Biochemist: What surface of the target does the binder cover?

Structural biologist: A run of beta strands crowded with glutamates, and a nearby loop carrying two phenylalanines. The target is a putative beta-lactamase-inhibitor-like PepSY-like domain-containing protein from Adhaeribacter, possibly just one domain of it. Every structure and outcome here is computed, with no measured affinity behind it.

Biochemist: The target sequence is: MKALTLALFLSASSFFSFAQDIKETEVPSVVMNSFKGQFADALKPEWEKKGSNYEVEFNSGTIERKVILDASGKVLMQKQEIALTELPASIASALKQNYGSYELEEAEKIEFDGKTYYEVELERFFLGKELVLTAEGKETKLPY

The starting design, a helical minibinder of 65 residues, is: SSEEIDRILQILIRIARAKIRIYQAGLASGKLGQWDRQKYTRAIARQREKIAILKKLLRINRALQ

Predicted starting complex, target first:
């Protein structure tokens, strides 16, 4: 049981992030204006400072989103939750080939520097695994 | 054997419950952002569904004895 609890904790630890909220008044006007202009339908945005950048988490309708903007208001990264059926066939094939014993639990689409990546969460019995893949199904690491 | 299946199913239920407690502790910590709070809530729901399925399988296995 202790080993099983530890495996569950290790699996869940990839989802832990400390929320370091900042007030909207602490977000530079240029960043806030850029955000509102590009994500006008955003619901209940929550801001965090990430070094020199600004991270915002929000919903567009039922779609969960996370965006990083630099201090000039340029969008550096967008992440959104997607349905498992929205994963490219190349990724579904790669997962079946290399992780056939795992259940696919969650999928996220990430856009960074003009490139698309997918992050998936897999689970088998006690073991959770988080993978990042290119749109072509190659395992990789996020560049940021 | 039917007894081994019963034991395995009970172990799987205990694991799913342990995962729920870990996610619930994360939600209660006050340290999660909105993205992670929503993600943990969905993870709990999935584990509860797994438990419901496992309990059904346990009843079927016991009825076959």
């Amino acid at each position: 049981m202790k080993a099983l609890t530890l495996a569950l904790f290790l699996s869940a630890s990839s989802f832990f992030s400390f929320a370091q909220d900042i007030k909207e008044t602490e977000v530079p006007s240029v960043v806030m204006n850029s955000f509102k202009g590009q994500f006008a339908d955003a619901l209940k945005p929550e801001w965090e400072k990430k070094g020199s950048n600004y991270e915002v988490e929000f919903n567009s309708g039922t779609i969960e989103r996370k965006v990083i903007l630099d201090a000039s208001g340029k969008v550096l990264m967008q992440k959104q939750e997607i349905a498992l059926t929205e994963l490219p066939a190349s990724i579904a094939s790669a997962l079946k080939q290399n992780y056939g014993s795992y259940e696919l639990e969650e999928a996220e689409k990430i856009e960074f520097d003009g490139k698309t990546y997918y992050e998936v969460e897999l689970e088998r019995f006690f073991l959770g695994k988080e993978l990042v893949l290119t749109a072509e199904g190659k395992e990789t690491k996020l560049p940021y | 054997s039917s007894e081994e299946i019963d034991r395995i199913l009970q172990i799987l239920i205990r694991i799913a419950r342990a995962k729920i407690r870990i996610y619930q502790a994360g939600l209660a910590s006050g340290k999660l952002g909105q993205w992670d709070r929503q993600k943990y809530t969905r993870a709990i729901a999935r584990q509860r569904e797994k438990i419901a399925i496992l309990k059904k399988l346990l009843r079927i296995n016991r009825a076959l004895q």

That is our incumbent until a mutant beats it. Should I worry that Q47P might wreck binding?

Structural biologist: No, predicted binding stays about the same. Q47, in the binder's second helix, hydrogen-bonds to target E123. Proline cannot do that and tends to disturb helices, but the mutant cannot be placed reliably on the target, so the contacts don't explain the tie.

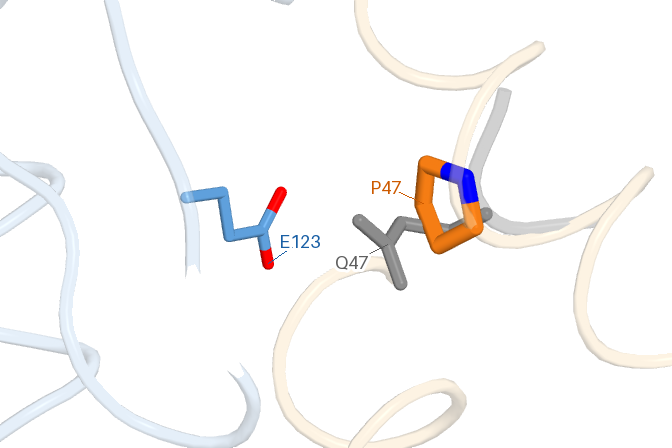
Q47P near target E123, overlaid on the incumbent's pose, with the old side chain gray, the new one orange and target residues blue. Here and below, any dashes link polar atoms that lie close in one sampled model; the text goes by what most predictions agree on, which may be fewer bonds.

Biochemist: Does K19M/Q34R/W35K improve affinity?

Structural biologist: No, predicted affinity drops. In the first helix, binder K19 forms a salt bridge with target E123. In the second, Q34 hydrogen-bonds to the backbone of target K44 and E57, while W35 lies against target E57, R65, K66, K79 and their neighbors. The mutant's pose is uncertain, and no single change can take the blame.

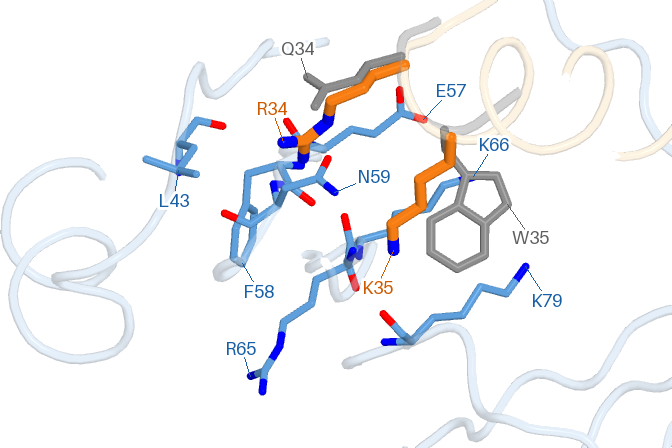
Q34R and W35K, overlaid on the incumbent's pose, near target E57, R65, K66 and K79.

Biochemist: Would K50Y outcompete the incumbent?

Structural biologist: No, it is predicted to lose. K50, in the binder's second helix, forms salt bridges with target E103, E105 and E123. Tyrosine has no convincing placement, but I infer that this acidic cluster favors a positive charge over a neutral ring.

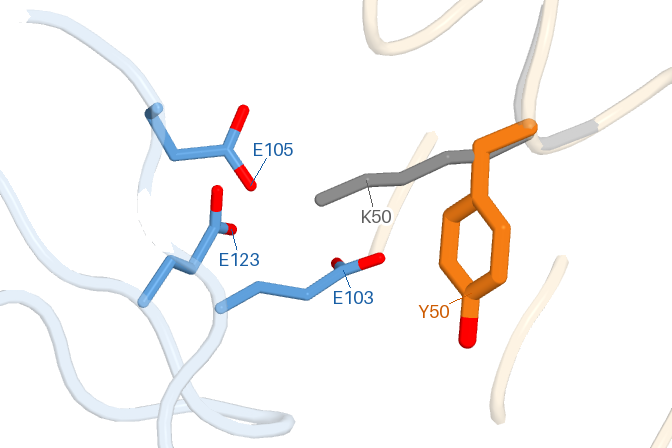
K50Y, overlaid on the incumbent's pose, near target E103, E105 and E123.

Biochemist: Is K19Y/R37H/Y40F likely to make the binder stickier?

Structural biologist: No, it is predicted to be less sticky. Binder K19 pairs with target E123, and R37, in the second helix, with target E46; binder Y40 only grazes target A12. Giving up those positive charges could be costly, though the changes come together and the new pose is unresolved.

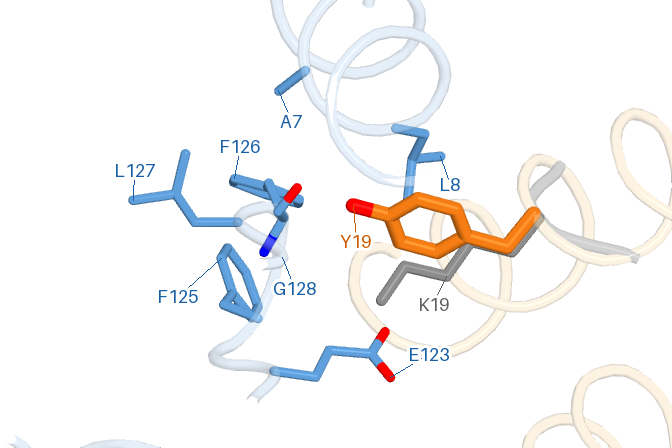
K19Y, overlaid on the incumbent's pose, near target L8, E123, F125 and F126.

Biochemist: Might L32I damage binding?

Structural biologist: No, the prediction leaves binding about where it is. Position 32 lies in the loop between the binder's helices, and neither leucine nor its isomer makes lasting contact with the target.

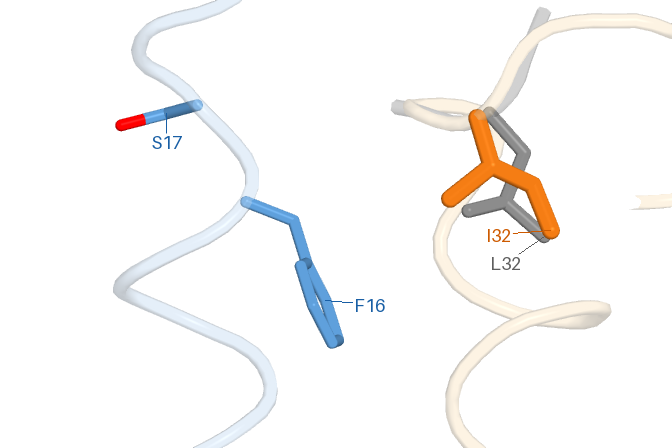
L32I near target F16 and S17.

Biochemist: Does affinity rise with G33W?

Structural biologist: No, computed affinity falls. G33, in the same binder loop, brushes target E46 and E57 just before the closely fitted binder residues Q34 and W35. Tryptophan may be too bulky here, or the turn may need glycine's flexibility; the mutant's placement is too doubtful to say.

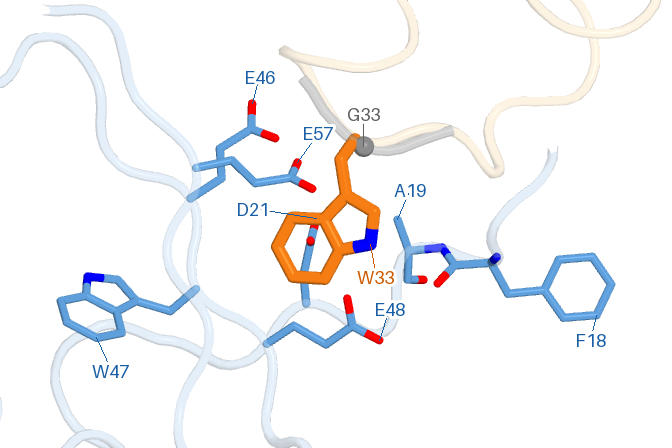
G33W, overlaid on the incumbent's pose, near target E46, W47, E48 and E57.

Biochemist: Would L54A beat the incumbent?

Structural biologist: Plausibly not; they are evenly matched in the predictions. L54 sits late in the binder's second helix without a persistent target contact in this design, and alanine makes none either.

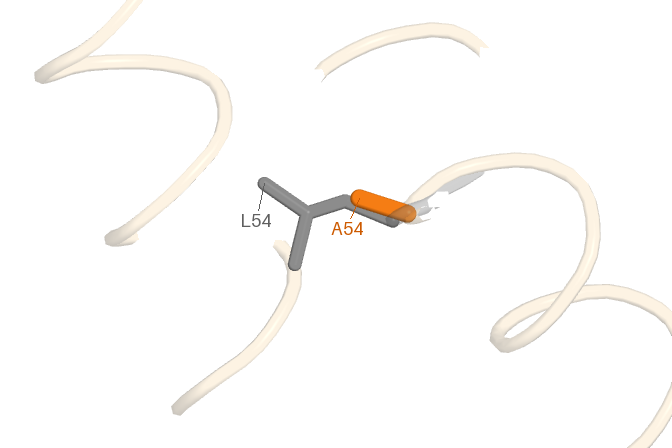
L54A, with no target residue close enough to be drawn.

Biochemist: Is S2A any stickier?

Structural biologist: No change is expected. Serine and alanine both stay clear of the target at the start of the binder's first helix, so the lost hydroxyl seems to matter little.

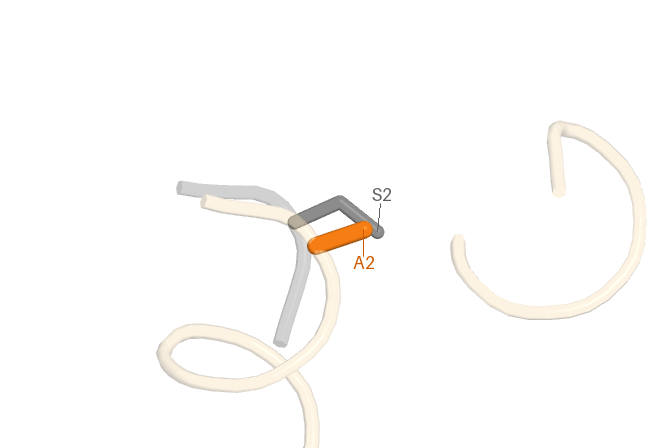
S2A, with no target residue near enough to appear.

Biochemist: Should I fear for binding with L12Q/K39R/Y40H?

Structural biologist: Yes, binding is predicted to worsen. L12, in the binder's first helix, rests on target F125, and K39, in the second, pairs with target E108, E121 and E130. Binder Y40 is peripheral. Arginine keeps the charge, whereas glutamine makes a hydrophobic contact polar, but without a dependable pose I cannot separate the changes.

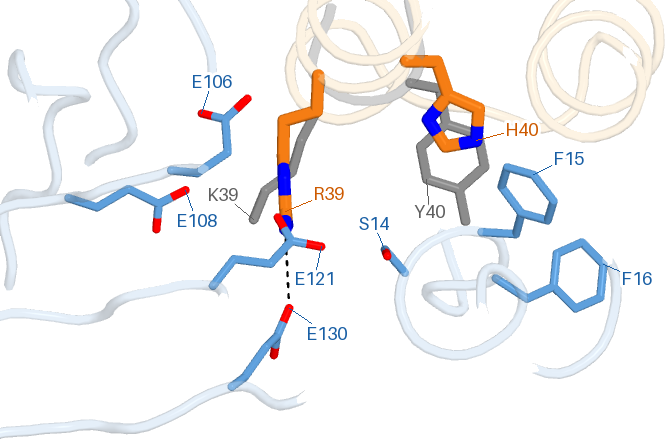
K39R and Y40H near target F15, E108, E121 and E130.

Biochemist: Does W35N improve affinity?

Structural biologist: No, modelled affinity declines. The binder's tryptophan spreads across target E57, E64, R65, K66, K79, Q80, E81 and E108, whose side chains offer hydrocarbon surface as well as polar tips. The mutant finds no clear pose. Probably asparagine cannot replace that broad ring, which also fits the earlier mutant containing W35K.

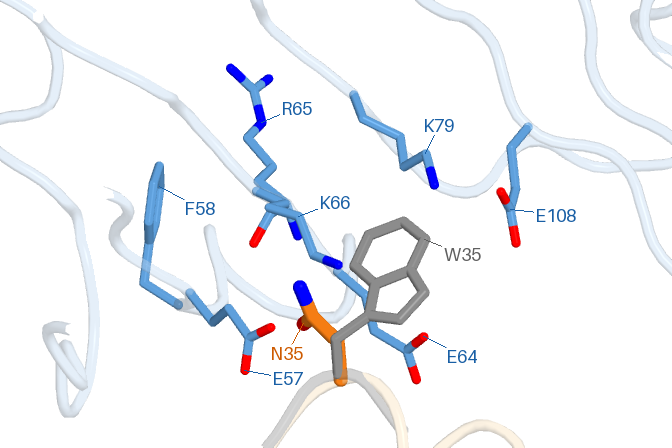
W35N, overlaid on the incumbent's pose, near target E57, E64, R65, K66 and K79.

Biochemist: Could Y23L/K31R/K50N outcompete the incumbent?

Structural biologist: No, the predictions have it losing. Y23, in the binder's first helix, only skims target A12, and K31, in the binder's loop, has no regular partner. K50N removes the charge facing target E103, E105 and E123. That echoes K50Y, although this mutant's pose is unsettled and the other changes may contribute.

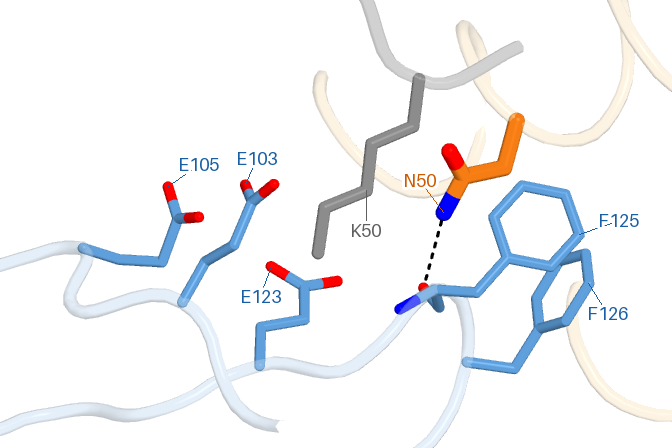
K50N near target E103, E105, E123 and F126.

Biochemist: Is I22P likely to be stickier?

Structural biologist: No, it is predicted to be about as sticky. I22, in the binder's first helix, leans on target L8, and proline loses that contact. I infer that the contact contributes little, though this hardly shows that proline is harmless to a helix.

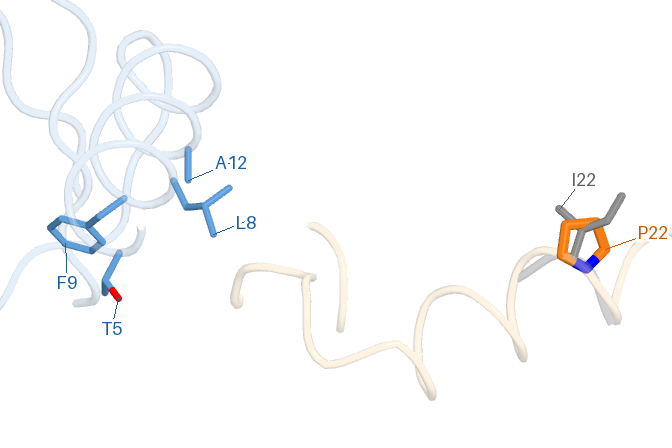
I22P near target T5, L8, F9 and A12.

Biochemist: Could I15V spoil binding?

Structural biologist: No, computed binding holds steady. I15, in the binder's first helix, sits against target F126, and valine keeps the contact. A slightly smaller hydrophobic side chain apparently serves that ring about as well.

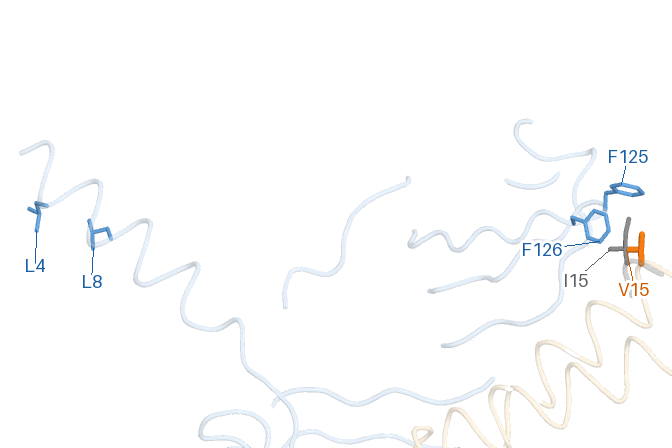
I15V near target L4, L8, F125 and F126.

Biochemist: Does L12S/Y23V/D36W raise affinity?

Structural biologist: No, predicted affinity goes down. Serine replaces the binder leucine that covers target F125. Binder Y23 and D36, the latter in the second helix, only just reach target A12 and F15, respectively. The new arrangement is uncertain. Both mutants with a polar residue at binder position 12 fare worse, but neither isolates that change.

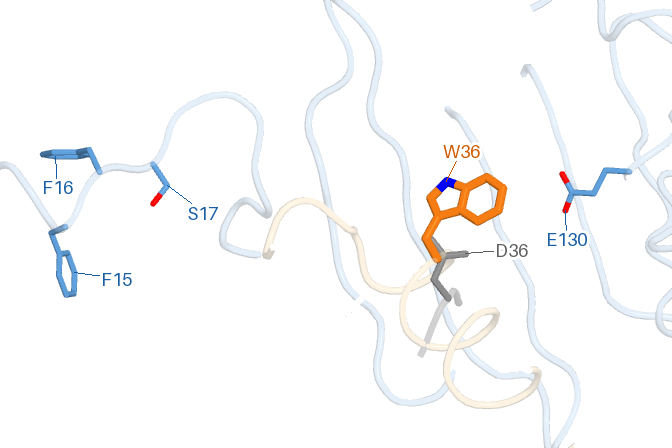
D36W near target F15, F16, S17 and E130.

Biochemist: Would R37K/Q38D/Y40F win against the incumbent?

Structural biologist: No, it is expected to lose. Binder R37 pairs with target E46, while its neighbor Q38 hydrogen-bonds to target N59 and lies against target E64. R37K and Y40F are conservative, but Q38D could put an acid beside an acid. Repulsion is only a guess, given several changes and no trustworthy pose.

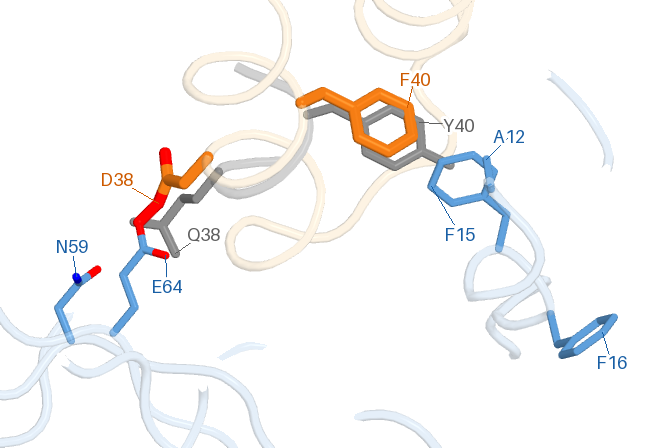
Q38D and Y40F near target F15, F16, N59 and E64.

Biochemist: Is A16G likely to add stickiness?

Structural biologist: Yes, it is predicted to be stickier, and it becomes the incumbent. Position 16 is in the binder's first helix, and neither alanine nor glycine touches the target consistently. The contacts don't explain the gain.

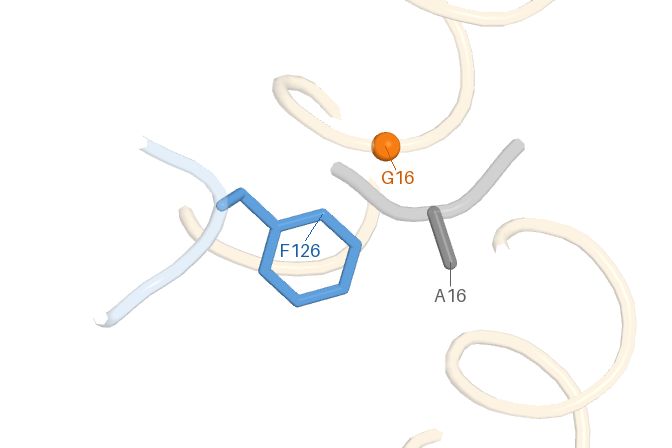
A16G near target F126.

Biochemist: Should I worry about adding Q47K to that?

Structural biologist: No, it is predicted to enhance binding greatly, and the mutant takes over, keeping A16G. The binder's glutamine hydrogen-bonds to target E123; lysine forms a salt bridge with it and also lies against target F126. Meanwhile binder K19 gives up its salt bridge to E123, and binder L12 picks up a contact with target F125 that the A16G design lacks.

Lysine probably suits this spot because its charged tip serves the acid while its hydrocarbon stem serves the ring. Since Q47P is a tie, the gain seems to reflect what lysine adds, with the original hydrogen bond counting for little.

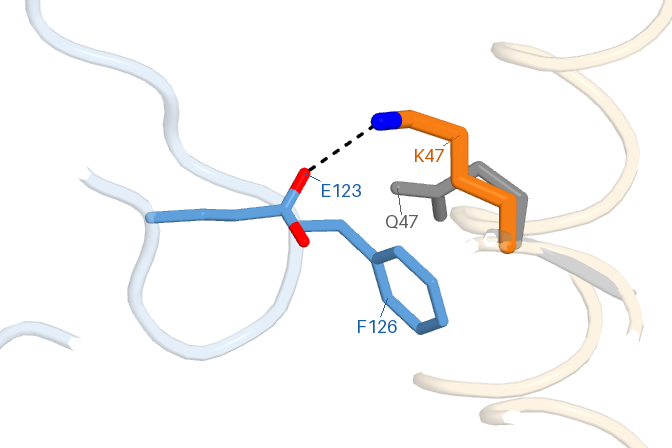
Q47K near target E123 and F126.

Biochemist: Does I8F/I15L/Q38N improve affinity over the incumbent?

Structural biologist: Yes, predicted affinity improves, and all three changes are carried forward. In the binder's first helix, I8 has no stable target contact, whereas F8 reaches target F125, and L15 keeps the contact with target F126. In the second, N38 still lies against target E64 and now hydrogen-bonds to it, where Q38 bonds to target N59. Binder K19 loses a hydrogen bond to the backbone of target F126.

The new aromatic contact and a neutral hydrogen-bond donor beside a glutamate are both plausible benefits, but no mutant tests either alone.

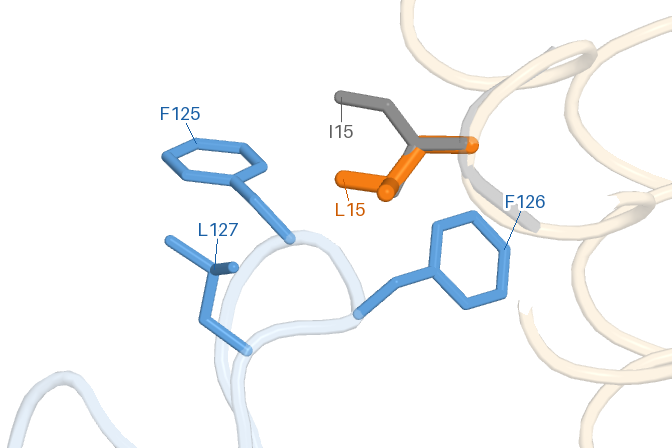
I15L, with the earlier binder overlaid on the new pose, near target F125, F126 and L127.

Biochemist: Would I11D outcompete this incumbent?

Structural biologist: Plausibly not; the predictions put them level, so the incumbent stays. I11, in the binder's first helix, has no consistent target partner. Aspartate touches target L4, but a charged group probably gains little from a leucine.

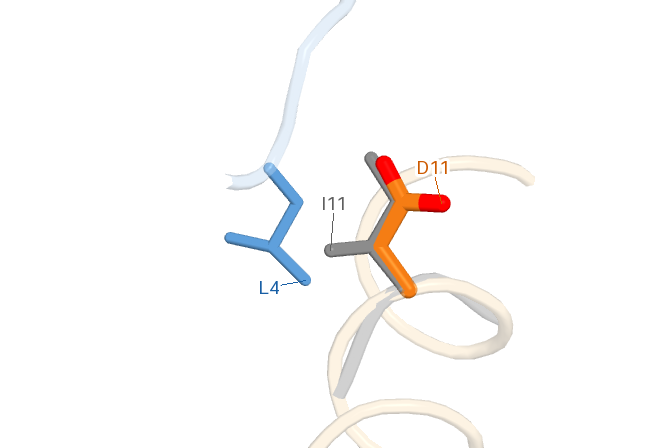
I11D, with the incumbent overlaid on the new pose, near target L4.

Biochemist: Which design comes out best overall?

Structural biologist: The one carrying I8F/I15L/A16G/Q38N/Q47K. It is predicted to bind far better than the start, with a confidently modelled interface.

Its sequence is: SSEEIDRFLQILIRLGRAKIRIYQAGLASGKLGQWDRNKYTRAIARKREKIAILKKLLRINRALQ

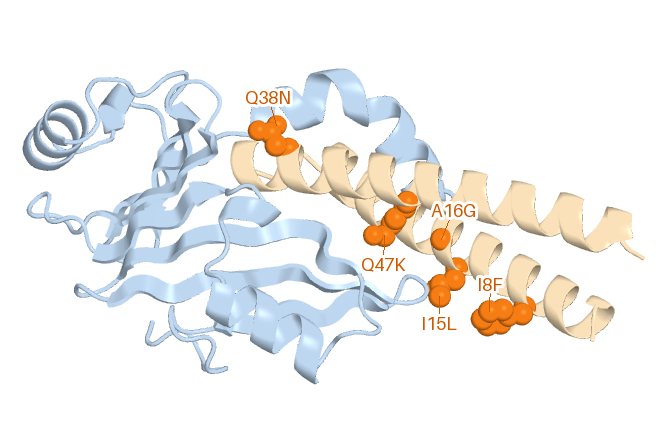
The whole final complex, with the target pale blue, the binder pale orange and the side chains that differ from the start as orange spheres.

Biochemist: So what does this target want from a binder?

Structural biologist: The predictions favor a positively charged helical face over its acidic strands. Binder R37 meets target E46, K39 meets E108 and E121, R42 meets E64, E81 and E106, and R46 meets E105 and E106. Binder K47 pairs with target E123, and K50 with E103, E105 and E123. Single changes support lysine at 47 and 50; the rest relies mainly on modelled contacts.

At the start of that helix, they favor a broad aromatic at binder position 35, flanked by neutral amides: Q34 for the target backbone at K44 and E57, and N38 for target E64.

They also favor hydrophobic cover for the target's phenylalanine loop. Binder F8 and L12 lie on F125, while binder L15, I51 and L54 join K19, K47 and K50 around F126. Position 54 thus belongs to the final interface, although L54A makes no difference in the starting design. Glycine is favored at binder position 16, for reasons that remain unclear.

In the binder, the predictions argue against neutralizing K50, replacing W35 with a small polar residue, or putting a bulky side chain at G33. More tentatively, since the evidence comes from combined changes, they suggest avoiding a polar residue at 12 and an acid at 38.